Scientist: The starting design is a 64-residue minibinder against a TNase-like domain-containing protein from Chloroflexota.

Target: MTMRYALIVLLLSLLACHSGESRVLTSEPCQTTLCCTACRPVTVGKTIDGDTIDSNEGRIRLFGIDAPEIGEPCYGEAKTELRKLSGNRIRVEEGPRSTDNFQRLLYYAYTESGESIDEHLIAKGLAEAWRRDGQHKDHLISVQKLSLRSEKGCLWK

Binder: VPPFLKKDSPAWYRLRRRLRAREAIERGEPDPGNPIFDPSLYSLEDLADEEFSLEQIDEFARSL

Co-folded model of the target and the binder:
Amino acid sequence: MTMRYALIVLLLSLLACHSGESRVLTSEPCQTTLCCTACRPVTVGKTIDGDTIDSNEGRIRLFGIDAPEIGEPCYGEAKTELRKLSGNRIRVEEGPRSTDNFQRLLYYAYTESGESIDEHLIAKGLAEAWRRDGQHKDHLISVQKLSLRSEKGCLWK
Amino acid sequence: VPPFLKKDSPAWYRLRRRLRAREAIERGEPDPGNPIFDPSLYSLEDLADEEFSLEQIDEFARSL
């Protein structure tokens, strides 16, 4: 078998890959106020806990939230929901700091459709808003205040 | 355990996090349970919020 056939197949595959993207059947309206459909995509894999997920760029720590640790109530629920929201790809937005003291990547996270994962977890009563810094802290705090007042979700019941 | 808390409830653990953050700020060292927490970025007043006051954090600490 010669290299000529392999090269031709690769070139045809590349030409097919430049066809325009379609928002056709899988696109849904953004359900969160915080939304970023143009944020950079990242391939993700194992969910570690409710605010930590592995990716092809390294371990990502969601900047906008603080989720229950292992052994605390709601740990399993928060982890499961992050896994569900993330699927195989997320979109990421830089906050004020790029890494933490353990060299984890700090990002606000969005679903592939652009919905804020940080906001979703807070709204469902599965994580607290990170209050100290970040360009979205005031919005995420407001989402937490509403979630707390509603007394719905694992954290507030 | 203070009377406003149920031991081992989610609220009890959230208040424990605030106490650990207070200790990290006082020592000037990171909280190993929350590596994103940089104590140099916080003051003790930052620990109070819509859920817990500084007095409640202090009451919790005394109850341990």

How does it sit?

Colleague: The binder's first helix sets P10 and Y13 against target P73, while R14, R17, R18 and R20 face an acidic patch of target E69, E72 and E128. Binder loop residues I36 and F37 cover target W130, and E50 pairs with target R131. These structures, like every gain or loss in binding, are computed rather than measured.

Scientist: With that as the baseline, what do the binder mutations R17→Y and E51→Y do?

Colleague: Predicted binding is much weaker. R17 had salt bridges to target E72 and E128, which tyrosine cannot form. That may outweigh removing E51's repulsion with E128, though no reliable pose emerges.

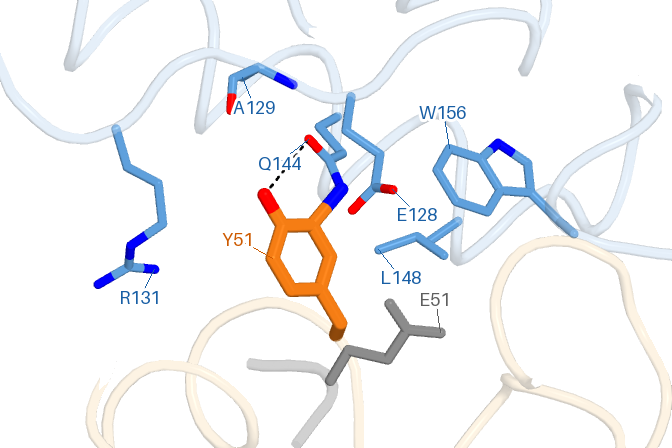
E51→Y near target E128 and W156, with the old side chain gray, the new one orange and target residues blue. Throughout, dashed lines are the polar contacts of just the one model drawn; some don't hold up in repeat predictions, and the text doesn't count them.

Scientist: What about Y13→H, R18→A and P30→A?

Colleague: The mutant ranks far lower and cannot be placed confidently. Y13 rested on target E72 and P73, R18 paired with E128, and loop residue P30 only grazed N101, so the helix mutations are the likelier causes.

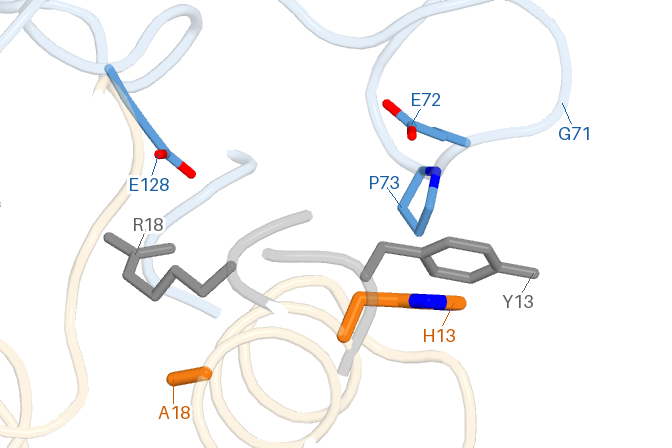
Y13→H and R18→A beside target E72, P73 and E128.

Scientist: And R14→F, G33→N and F37→V?

Colleague: It underperforms badly in silico, with an uncertain pose. Phenylalanine cannot supply R14's hydrogen bond to the target's L155 backbone, and valine offers W130 less surface than F37 did. G33 hardly met the target.

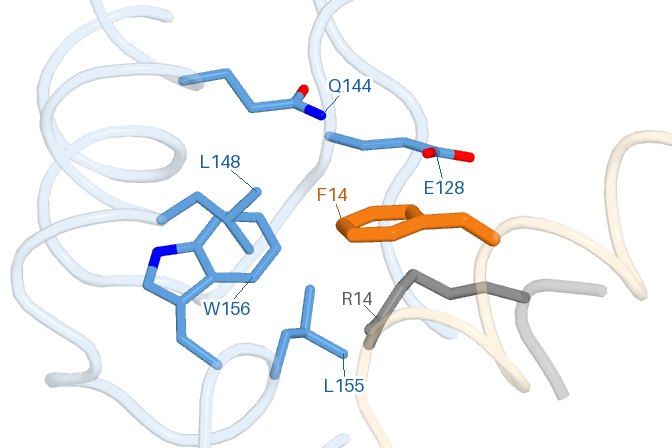
R14→F near target E128, L155 and W156.

Scientist: How do R18→K and I36→D fare?

Colleague: They are expected to reduce affinity sharply, and no dependable complex results. Lysine keeps the charge facing target E128, but aspartate puts a charge where I36 nestled among target R61, F63, L106 and W130, probably a costly burial.

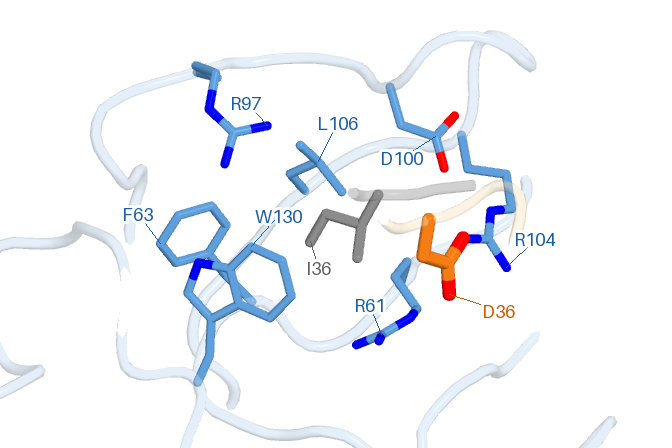
I36→D, laid onto the baseline pose, among target R61, F63, L106 and W130.

Scientist: What of R17→K, D49→R and E51→A?

Colleague: This one is predicted to bind worse. K17 pairs with target D66 and E72 but loses arginine's links to E128 and the A67 backbone. Loop position 49 trades packing against target R131 for repulsion near K137. Removing E51's unfavorable charge apparently cannot compensate.

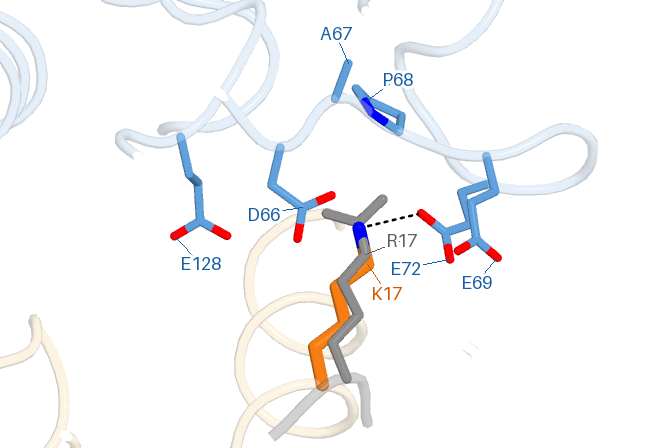
R17→K beside target D66, A67, E72 and E128.

Scientist: Suppose R17→Y comes with E51→T?

Colleague: It ranks far lower, with no trustworthy pose. Tyrosine at 17 fares poorly with either partner at 51, which points toward the loss of R17's salt bridges.

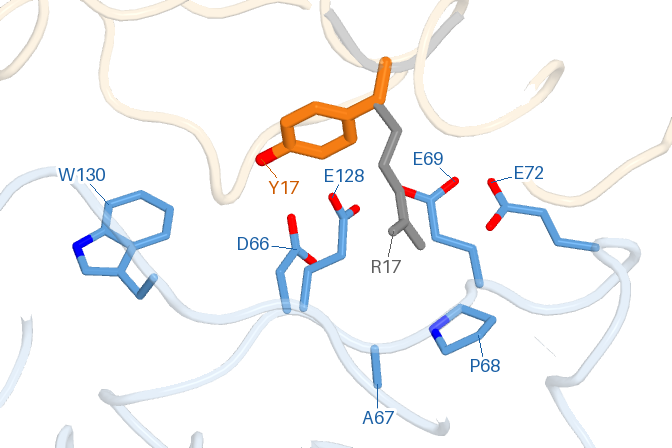
R17→Y, laid onto the baseline pose, near target A67, E72 and E128.

Scientist: And R17→L, D49→E and E51→F?

Colleague: Predicted binding is far weaker, and the placement is unresolved. Leucine suits a helix but offers the acidic patch neither charge nor side-chain hydrogen bonds. The two loop mutations may also contribute.

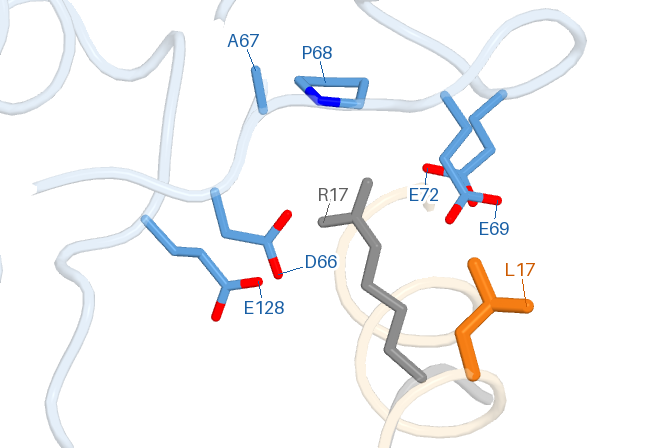
R17→L, laid onto the baseline pose, near target D66, E72 and E128.

Scientist: What happens with G33→D and F37→D?

Colleague: The mutant outperforms the start in silico and becomes the baseline. D37 stays against target W130 and adds a salt bridge to R132, while position 33 still only skims E69. Binder L41 also settles onto target R132 and D133, and P35's backbone hydrogen-bonds to N101. The new charge pair plausibly helps, but neither mutation is isolated.

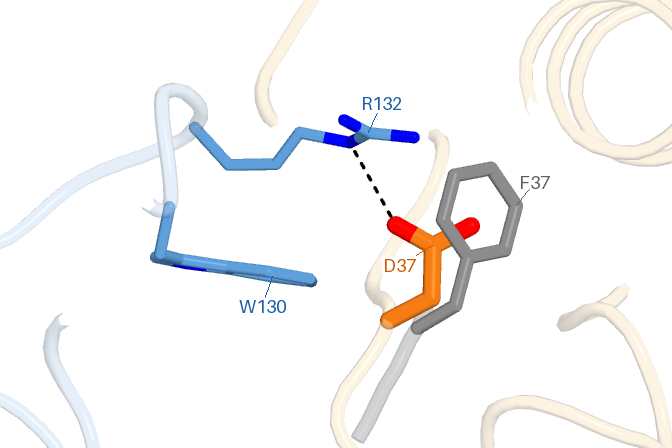
F37→D beside target W130 and R132.

Scientist: How about P10→A, I36→V and E51→R?

Colleague: They are expected to enhance affinity, and all three join the baseline. R51 turns repulsion with target E128 into a salt bridge, lies against L148 and W156, and hydrogen-bonds to the L155 backbone. Binder R14 gives up W156 and that backbone bond, and pairs with target D66 and E128. The smaller A10 and V36 touch less, keeping target L155 and W130 respectively, so the charge reversal seems the likeliest contributor.

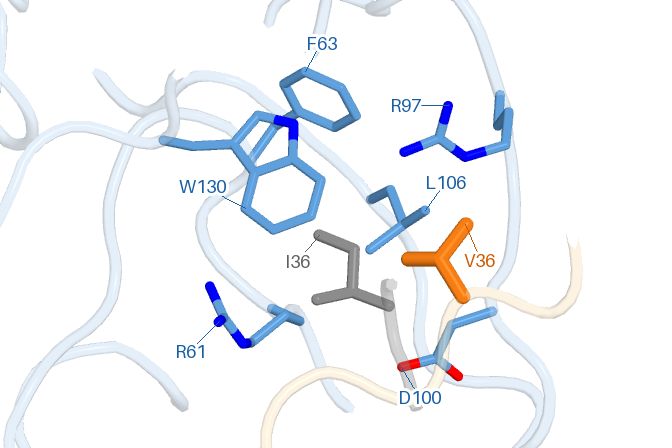
I36→V among target R61, F63, R97 and W130.

Scientist: What do L41→A and D49→Y do?

Colleague: The mutant is predicted to bind much worse. Alanine gives up most of L41's packing against target R132 and D133. Y49 keeps target R131 and gains a hydrogen bond to E128, but binder N34 and P35 lose target D66 and F102, suggesting a loosened loop.

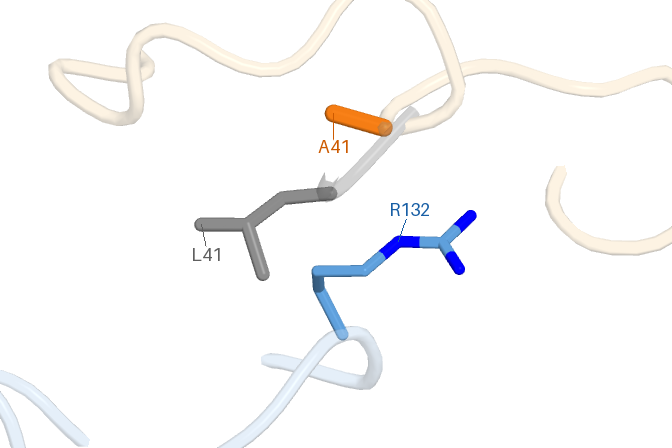
L41→A near target R132, with the old binder laid onto the new pose.

Scientist: And S9→H, D37→Y and D49→S?

Colleague: It ranks much lower, which the local contacts hardly explain. Position 9 stays peripheral and S49 still meets target R131. D37 only brushes target N101 in this baseline, and Y37 finds no lasting partner. Elsewhere, binder N34 loses its bond to target D66.

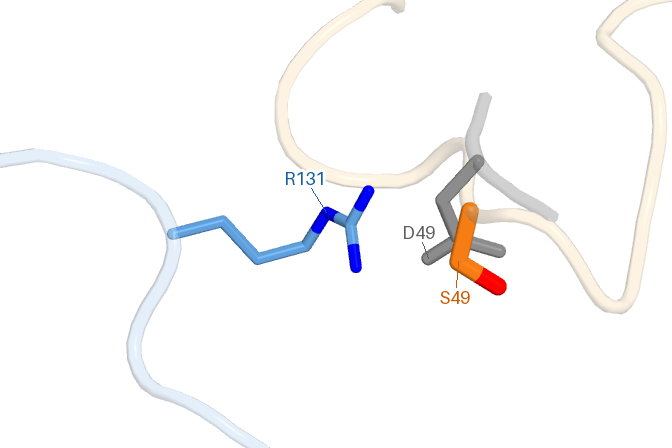
D49→S beside target R131.

Scientist: What follows from A10→Y, Y42→F and E50→S?

Colleague: Much weaker predicted binding. S50 loses glutamate's salt bridge to target R131 and hydrogen bond to Q144, while F42 keeps tyrosine's contact with R132. The bulky Y10 reaches target P68 and E128, perhaps driving the shift in pose, in which binder R14 and R17 lose their bonds to the target backbone.

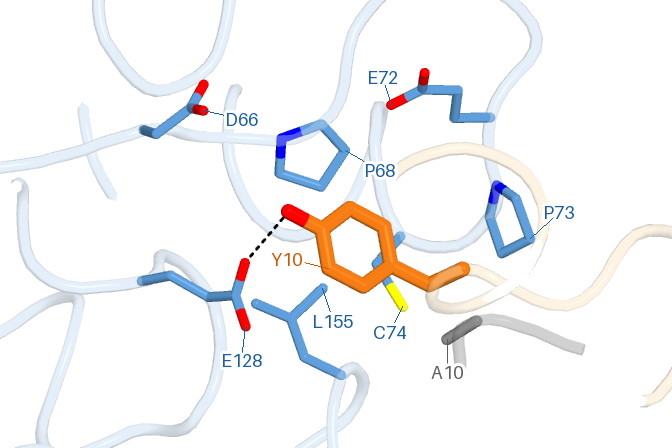
A10→Y among target P68, E128 and L155.

Scientist: What if A10→P, D37→F and R51→E restore those starting residues?

Colleague: The mutant underperforms heavily in silico. P10 regains target P73 and F37 regains W130, but E51 again faces the like-charged E128, and binder R14 loses its salt bridges to target D66 and E128. Charge pairing appears to outweigh the recovered packing.

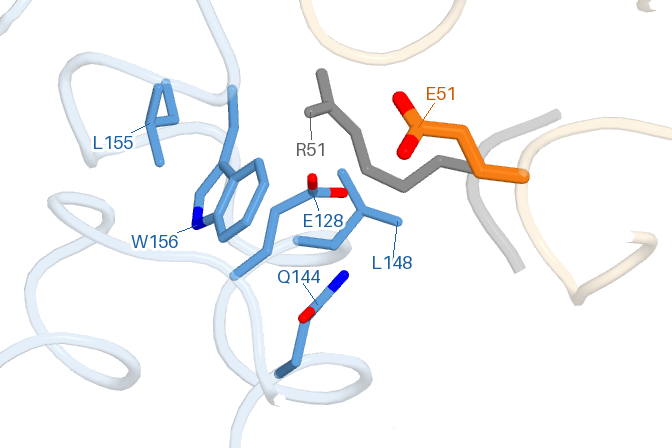
R51→E near target E128, L148, L155 and W156.

Scientist: And A11→G with D49→N?

Colleague: They are expected to reduce affinity greatly. N49 leaves target R131, G11 loses alanine's faint contact with target L155 and K157, and the binder shifts. Glycine may also destabilize the first helix.

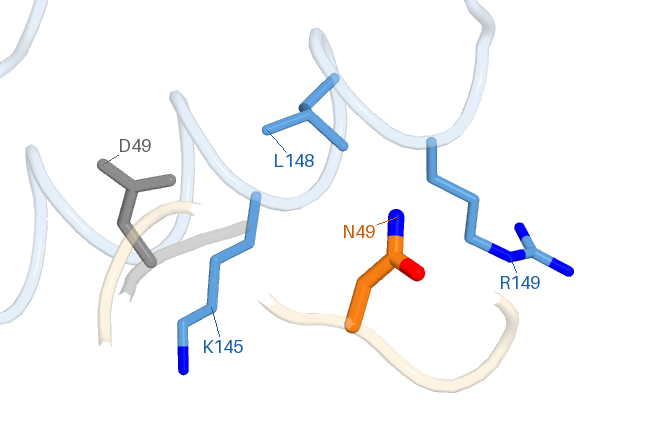
D49→N near target K145, L148 and R149, with the old binder laid onto the new pose.

Scientist: How do A10→P, R18→K and V36→D compare?

Colleague: That mutant ranks lower. P10 adds packing against target P73 and C74, and K18 retains E128. D36 pairs with target R97 but leaves W130, while neighboring N34 and P35 lose target D66 and F102. A salt bridge seems a poor exchange for nonpolar contact here.

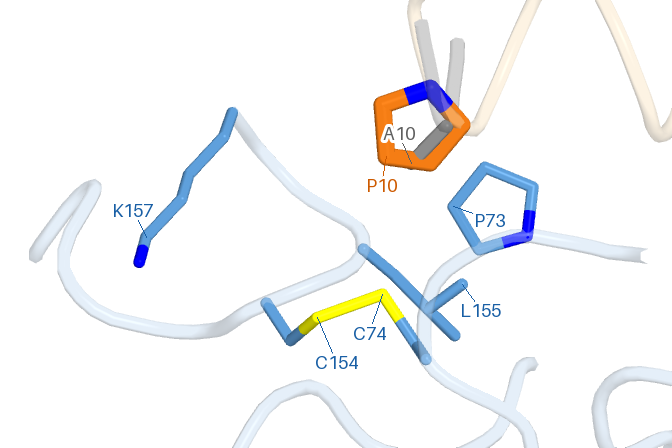
A10→P beside target P73, C74 and L155.

Scientist: What about R14→Y, N34→D and R51→A?

Colleague: Predicted binding is far weaker, without a credible pose. Both arginines paired with target E128, and R14 with D66 and E72 too. Aspartate also puts a negative charge where N34 hydrogen-bonded to target D66, so all three could spoil the charge match.

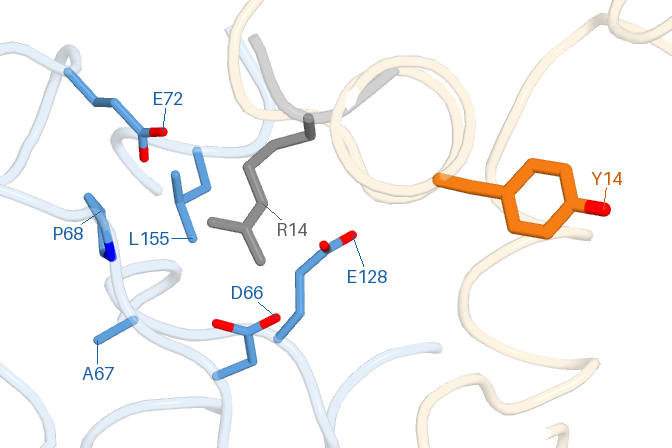
R14→Y, laid onto the baseline pose, near target D66, E72 and E128.

Scientist: And Y13→W, R18→K and V36→F?

Colleague: It is predicted to bind much worse. W13 keeps target P73 but loses E72, K18 adds a salt bridge to D66, and F36 exchanges R97 for R61 and D100. Binder R14 loses packing against target E128 and L155, and R17 loses D66, so the new side chains may unsettle the arginine network.

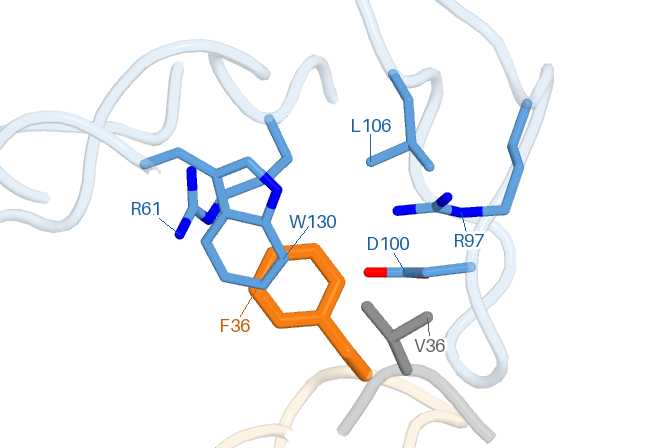
V36→F among target R61, R97, D100 and W130.

Scientist: What comes of Y13→E and L41→Y?

Colleague: The mutant ranks far lower, and its pose is undetermined. Glutamate replaces a ring that lay against target E72 and P73, inviting repulsion, and tyrosine may fit poorly where L41 met target R132 and D133.

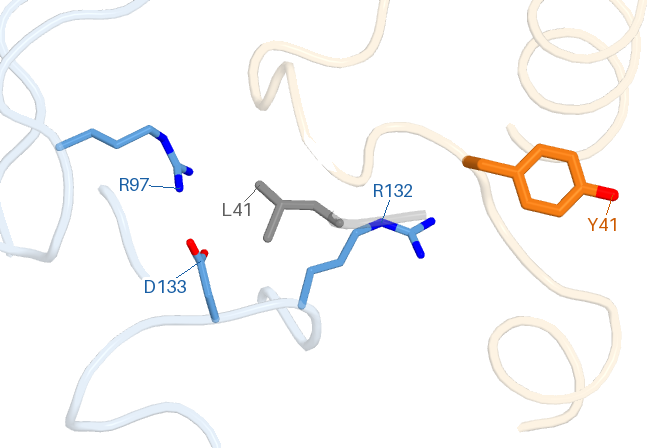
L41→Y, laid onto the baseline pose, near target R97, R132 and D133.

Scientist: Which design is best overall?

Colleague: The one carrying P10→A, G33→D, I36→V, F37→D and E51→R. It ranks far higher than the start, with a confidently predicted interface.

Final design: VPPFLKKDSAAWYRLRRRLRAREAIERGEPDPDNPVDDPSLYSLEDLADERFSLEQIDEFARSL

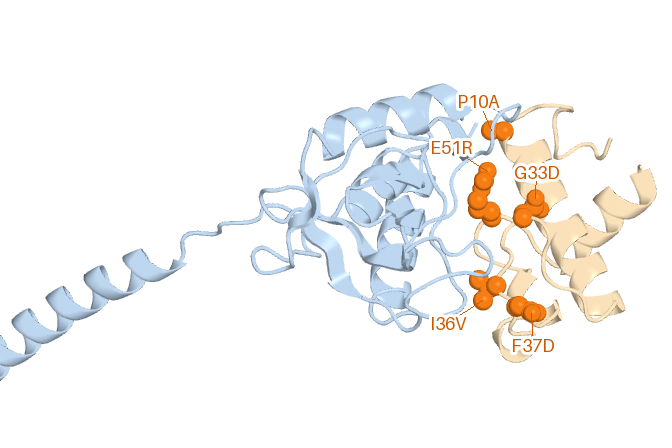
The final complex, with the target pale blue, the binder pale orange and side chains that differ from the start as orange spheres.

Scientist: So what does this target want from a binder?

Colleague: The predictions favor arginines at binder positions 14, 17, 18 and 51, facing target D66, E69, E72 and E128, with all but R18 also bonding to the target backbone. Around them, they favor a small residue at 10, tyrosine at 13 against target P73, asparagine at 34 for D66, a modest nonpolar side chain at 36 on W130, and leucine at 41 on R132. Acidic residues at 49 and 50 suit target R131. Aspartates at 33 and 37 are favored as a pair, though the final contacts don't show why.

They disfavor removing the arginines, placing acid at 13, 36 or 51, adding bulk at 10 or 36, and putting glycine at 11 in the helix. Every mutant combines mutations, so each single-position preference remains an inference.